# Nanobody designs against a DUF1488 family protein from Paraburkholderia domus

Target sequence: MDVVDFAAGVSSDGSAIAFRLSGRIGDAECAITREALEVHFWLPVGADASRMLRTFADGRNRIVAVAERKMRARPGQPVRLNSHDFGAKR

Starting nanobody (VHH), numbered sequentially along the chain: QVQLVESGGGLVQSGDSLRLSCTASGRTSDIVFMGWYRQAPGKRRELVADITSGGNTFYADSVKGRFTISRDNTKDTVYLQMNSLKPEDTAVYYCNAFDIDELRSYWGKGTQVTVSS

In silico complex, binder last:
Amino acid sequence: MDVVDFAAGVSSDGSAIAFRLSGRIGDAECAITREALEVHFWLPVGADASRMLRTFADGRNRIVAVAERKMRARPGQPVRLNSHDFGAKR
Amino acid sequence: QVQLVESGGGLVQSGDSLRLSCTASGRTSDIVFMGWYRQAPGKRRELVADITSGGNTFYADSVKGRFTISRDNTKDTVYLQMNSLKPEDTAVYYCNAFDIDELRSYWGKGTQVTVSS
């Protein structure tokens, strides 16, 4: 799946990052929760928006792969990624 | 709910400039992206430019160096400055805003931009 290089945005309360997917199976608006980044991507608790964006960028390939799987299961629907989407537990 | 009101479209000649604006109203606190899409007849709608609440921008390759997206200090209004317009830029331009809490896009009604040769 080809992902268009969009800027990622942090929600105003810092609880999630929004990003977009675009590819052969369609487009989706996506969000990943702060909790998922903390549990599965080593985001320090209390990290600011800049650190969230760096953590997202470092984990981008894994995040996009999981988002793509969810998008294929429910085409045309927005994709929300939480901690449960990245495995049984961390 | 978020409502988007666009202005600035029109008929211009190749090489001219236009400035589009879009104002968001309603519950805007969770809007993370605002931006512009366009759709030409017979083509798929494409993202032209985006700006995040933090000020980061994205541009489609076809408009880089010619178009500039910006936002006023209140963050309720975004602008698309379109310079060096070409006939290929002819399309309906739609404002878009993305609410991360609802996981939902809001769309304007669209404004026609027509660039004659």

All structures and outcomes here are model predictions, and none has been tested in an experiment.

## CDR1 position 32

The first design substitutes V32T in the nanobody and ranks far lower than its parent, the starting sequence. Valine packs against target G9 and A18, and threonine keeps both contacts. The two side chains are nearly the same shape, so the likely cost is chemical: a hydroxyl replaces a methyl group against a small nonpolar patch. V32 stays.

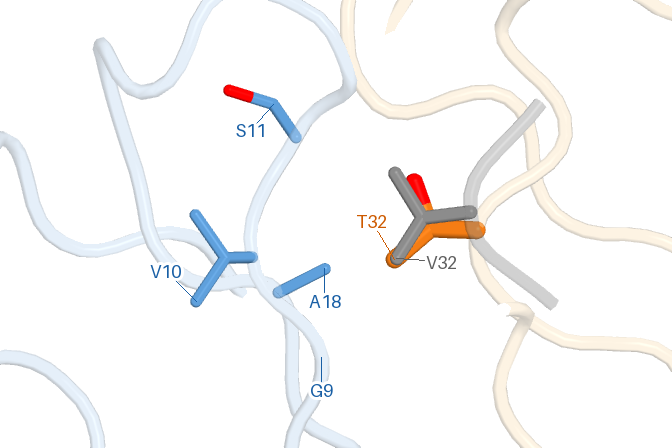
V32T beside target G9, V10, S11 and A18, with the old side chain in gray, the new one in orange and target residues in blue. Here and below, any dashes link polar atoms that lie close in one sampled model; the text follows the consensus of the predictions, so the two can differ.

Combining V32L with F58Y in CDR2 gives a far poorer predicted binder. In the parent, V32 meets target G9 and A18, and F58 lies against target D5 and F6. The new design cannot be placed reliably on the target, so it has no contacts to interpret. Leucine may be too long for the site, but its effect cannot be separated from that of the tyrosine. Neither substitution is kept.

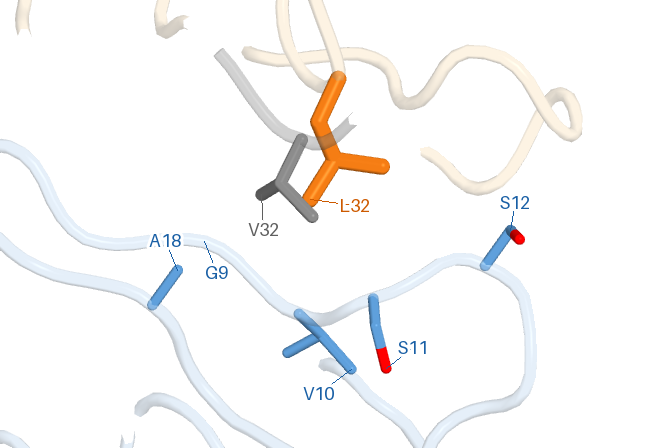
V32L with target G9, V10, S11, S12 and A18.

## The CDR2 loop

With S53R and G54D together, predicted affinity rises. The nanobody's S53 only grazes target V10, whereas arginine reaches target S12 and packs against it. G54 has no consistent contact, and the aspartate that replaces it lightly touches target V10 and L53. The longer side chains may help by extending the edge of the interface, although the gain cannot be assigned to either alone. This design becomes the parent.

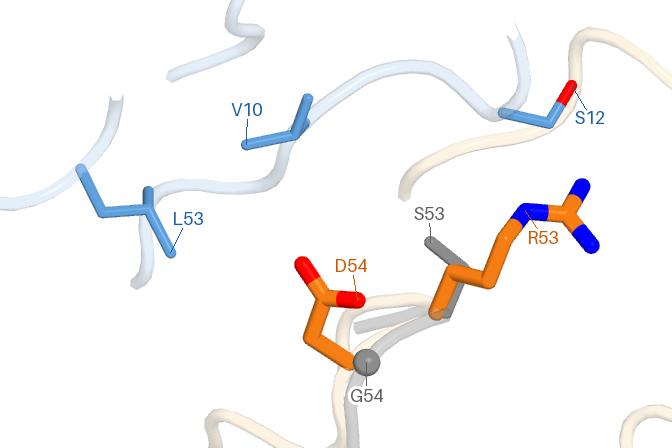
S53R and G54D with target V10, S12 and L53.

F58V leaves predicted binding essentially unchanged. Phenylalanine packs on target F6 in this parent, and valine contacts both F6 and A7. Other nanobody residues adjust: F33 trades target R20 for A8, F98 picks up target R20, and L103 reaches target E29. An aromatic ring appears unnecessary at position 58, but with no gain the parent keeps F58.

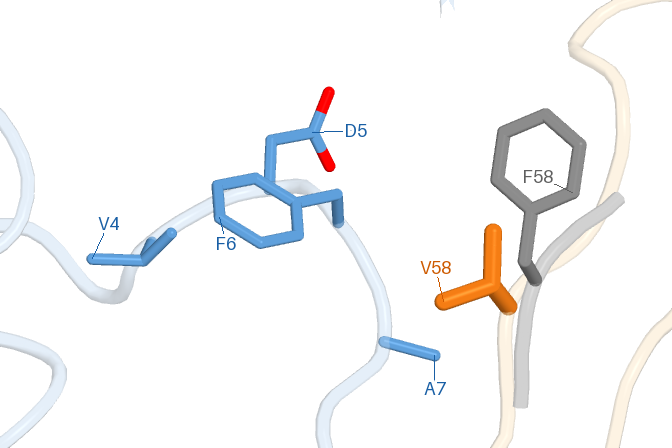
F58V with target V4, D5, F6 and A7.

The next design pairs D54L with E102N in CDR3, and it ranks lower. Leucine loses the light contact that D54 makes with target V10 and L53, while asparagine brushes target R80 from a position that had no stable partner. The nanobody's F33 gains target A8, and its L103 loses target V79. Each substitution removes a negative charge, but these small contact changes do not show which is responsible. Both are dropped.

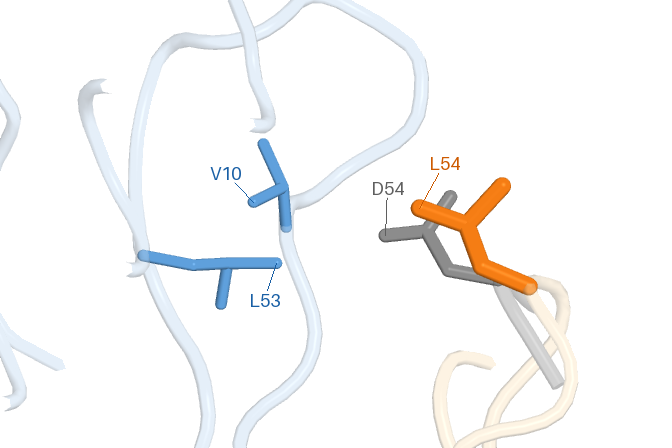
D54L with target V10 and L53.

Predicted affinity falls with T52F. Threonine sits against target A7 and G9, and phenylalanine covers these plus A8. However, the nanobody's F58 loses target F6, while its F33 gains target E29 and its L47 gains target R20. The ring may be shifting the binder to make room for itself, so that extra local contact comes with a poorer overall fit. T52 is retained.

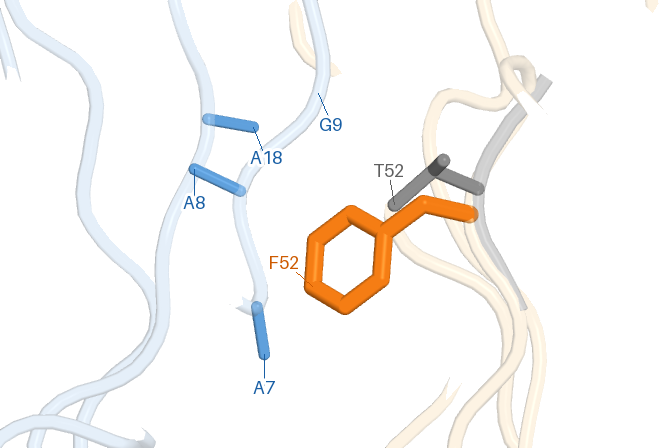
T52F with target A7, A8, G9 and A18.

## Around target A18 and R20

The CDR1 substitution F33Q is expected to make a much weaker binder. Phenylalanine packs across target A7, A18, F19 and R20, and glutamine replaces all of that with a hydrogen bond to the backbone of A7. The nanobody also loses the contacts of V32 with target G9 and of L103 with target V79. The new bond probably cannot compensate for putting a polar amide over a largely nonpolar surface. The parent is unchanged.

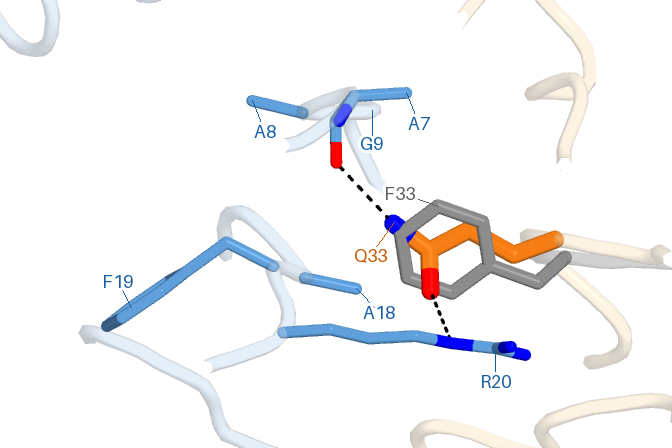
F33Q with target A7, A8, G9, A18, F19 and R20.

D50W, in CDR2, sharply reduces predicted binding. The aspartate forms a salt bridge with target R20, an arginine that also hydrogen-bonds to the nanobody's Y37 and N96 in the starting complex. Tryptophan packs against target A7 and R20 but offers no opposite charge, and its bulk may crowd this polar cluster. The substitution is discarded.

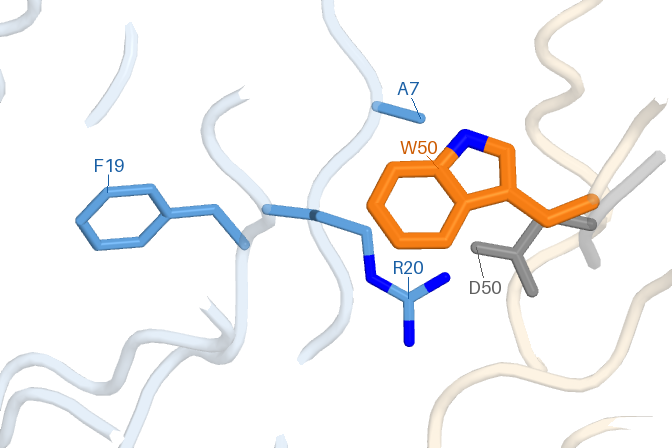
D50W with target A7, F19 and R20.

At the same position, D50T ranks lower than the parent, though by less than D50W. The salt bridge to target R20 disappears, and threonine makes no lasting contact of its own. Elsewhere the nanobody's S105 gains a hydrogen bond to R20 and its L103 reaches target C30 and A31, without making up the loss. Since both a small and a large neutral residue fall short, the negative charge seems to matter. D50 stays.

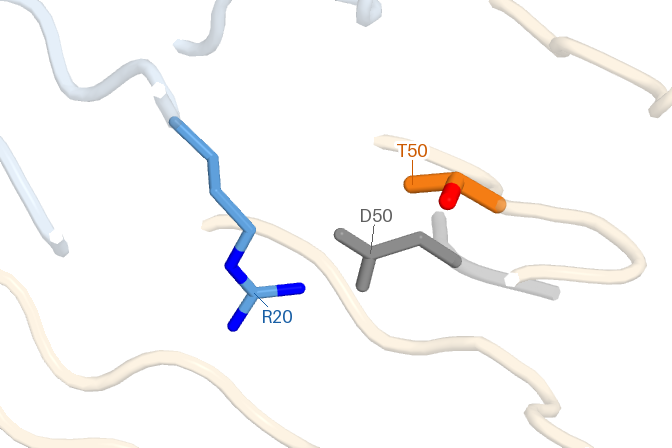
D50T with target R20.

F33I yields a better predicted binder. Where phenylalanine spreads over target A7, A18, F19 and R20, isoleucine packs only on A18. Other nanobody residues gain contacts: T52 with target A8, F98 with target R20, and L103 with target E29. Similar gains accompanied the neutral F58V, so they are not a full explanation. Taken with F33Q, the result suggests that this site needs a hydrophobic side chain and that a compact one fits better than a ring. I33 joins R53 and D54 in the new parent.

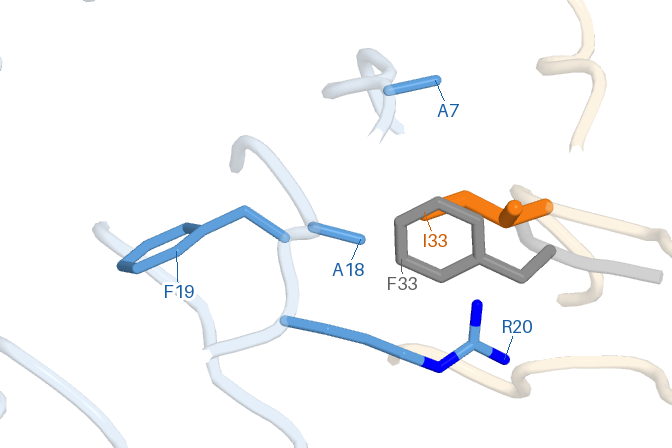
F33I with target A7, A18, F19 and R20.

## CDR2 and CDR3 along the target's strands and loops

Reverting position 54 with D54G makes no appreciable difference to predicted affinity. In this parent the aspartate hydrogen-bonds to the backbone of target V10. Glycine loses that bond, and the nanobody's L47 loses contact with target F6. The bond therefore appears to add little, perhaps because water can satisfy the same groups. The parent carries D54 forward.

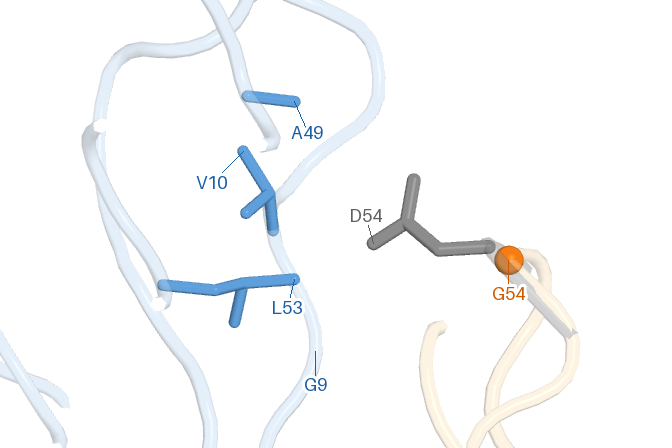
D54G with target G9, V10, A49 and L53.

The CDR3 substitution I100V ranks about level with the parent. Isoleucine touches target S11, A16, I17, A18 and A31, and the shorter valine retains only A18. The nanobody's I33 gains target F19 and R20, its F98 exchanges target R20 for C30, and its L103 loses target E29. This repacking may offset the missing methyl group, with either branched hydrophobic residue able to cover A18. I100 is kept.

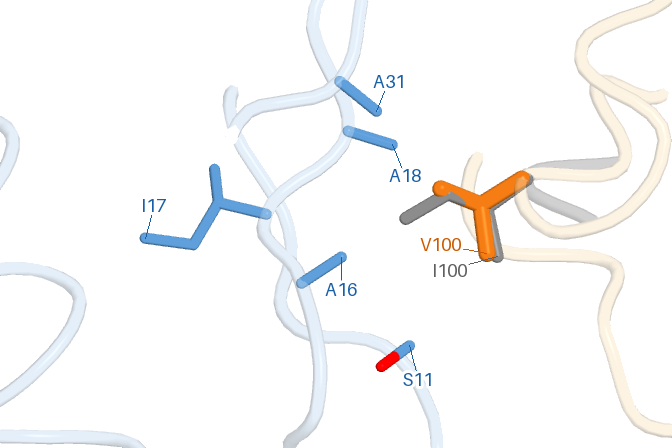
I100V with target S11, A16, I17, A18 and A31.

Predicted binding is improved by F58N. Phenylalanine packs on target F6 and A7 in this parent, and asparagine preserves both contacts while adding a hydrogen bond to the backbone of target D5. Valine reached the same F6 and A7 earlier without any gain, which points to the hydrogen bond as the likely benefit. Unlike glutamine at position 33, this amide adds a bond without giving up packing. The design becomes the parent.

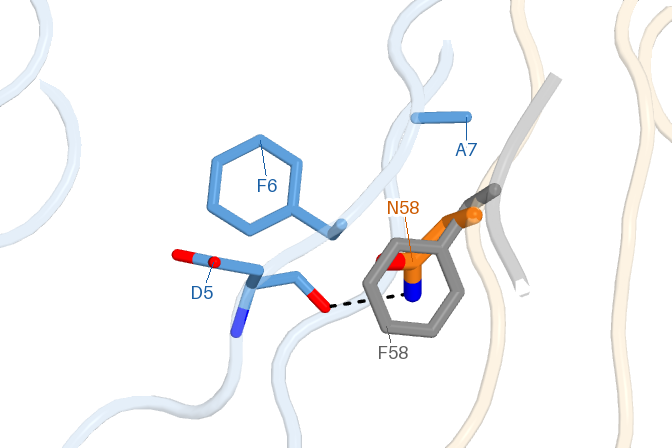
F58N with target D5, F6 and A7.

With D101Y in CDR3, predicted affinity holds about steady. D101 makes a backbone hydrogen bond with target R80, whereas tyrosine only skims that residue. The contacts do not explain why losing the bond costs so little, but an acidic side chain seems unnecessary here. The parent retains D101.

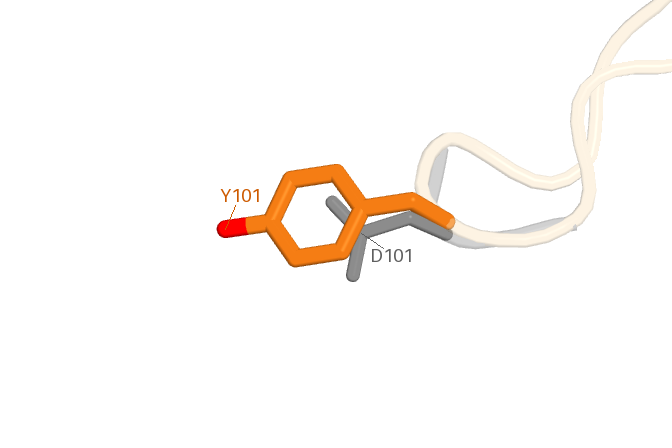
D101Y, with no target residue near enough to be drawn.

R53L is expected to bind about as well as the parent. The arginine now makes only glancing contact with target V10 and S12, and leucine packs against S12. A positive charge therefore seems dispensable at nanobody position 53, where a nonpolar side chain serves equally well. R53 remains.

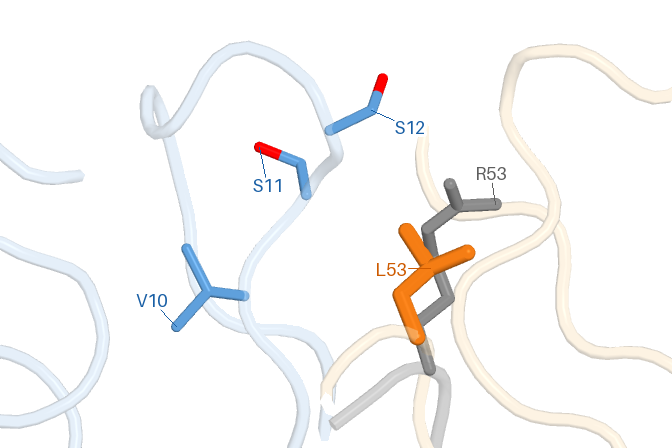
R53L with target V10, S11 and S12.

T57S in CDR2 also leaves the ranking about where it was. Threonine has only marginal contact with target A7, and serine has no persistent contact at all. The lost methyl group probably contributes little at this peripheral position. The substitution is not adopted.

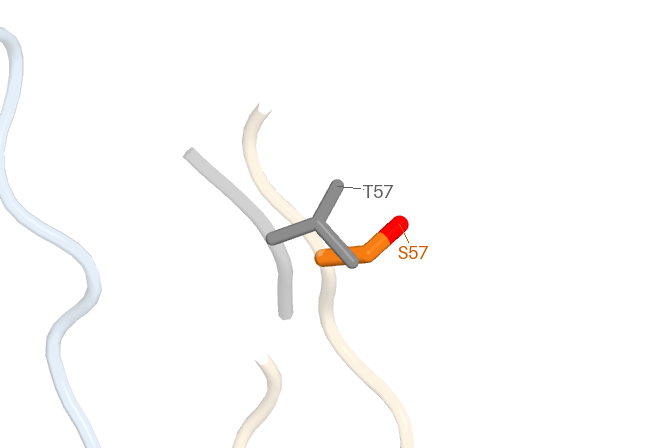
T57S, with no target residue within drawing range.

## The whole interface

The best design carries F33I, S53R, G54D and F58N. It ranks far higher than the starting nanobody, and its interface is predicted with confidence.

Final sequence: QVQLVESGGGLVQSGDSLRLSCTASGRTSDIVIMGWYRQAPGKRRELVADITRDGNTNYADSVKGRFTISRDNTKDTVYLQMNSLKPEDTAVYYCNAFDIDELRSYWGKGTQVTVSS

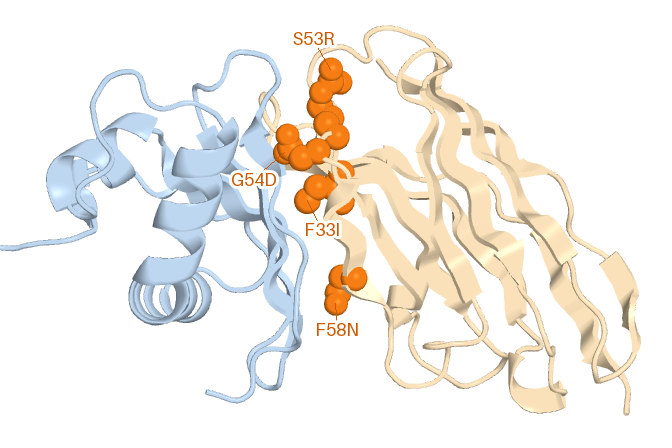
The final complex, with the target in pale blue, the nanobody in pale orange and side chains that differ from the start as orange spheres.

The predictions favor compact hydrophobic side chains over the target strands bearing G9 and A18: valine at nanobody position 32, isoleucine at 33, and isoleucine or valine at 100. The nanobody's F98 and L103 extend the packing toward target E29 and P78, and its S105 hydrogen-bonds to E29, although these three were never substituted.

Target R20 is best served by a negative charge at nanobody position 50, alongside hydrogen bonds from Y37 and N96. Along the target loop from D5 to A8, the predictions favor modest side chains on the nanobody: threonine at 52, and at 58 an asparagine that can both pack and bond to the target backbone. Nanobody positions 53, 54, 57 and 101 tolerate the single substitutions tried, though R53 and D54 helped when introduced together.

The changes predicted to weaken binding, and so best avoided, are polar side chains at nanobody positions 32 and 33, bulky rings at 50 and 52, and loss of the charge that pairs with target R20.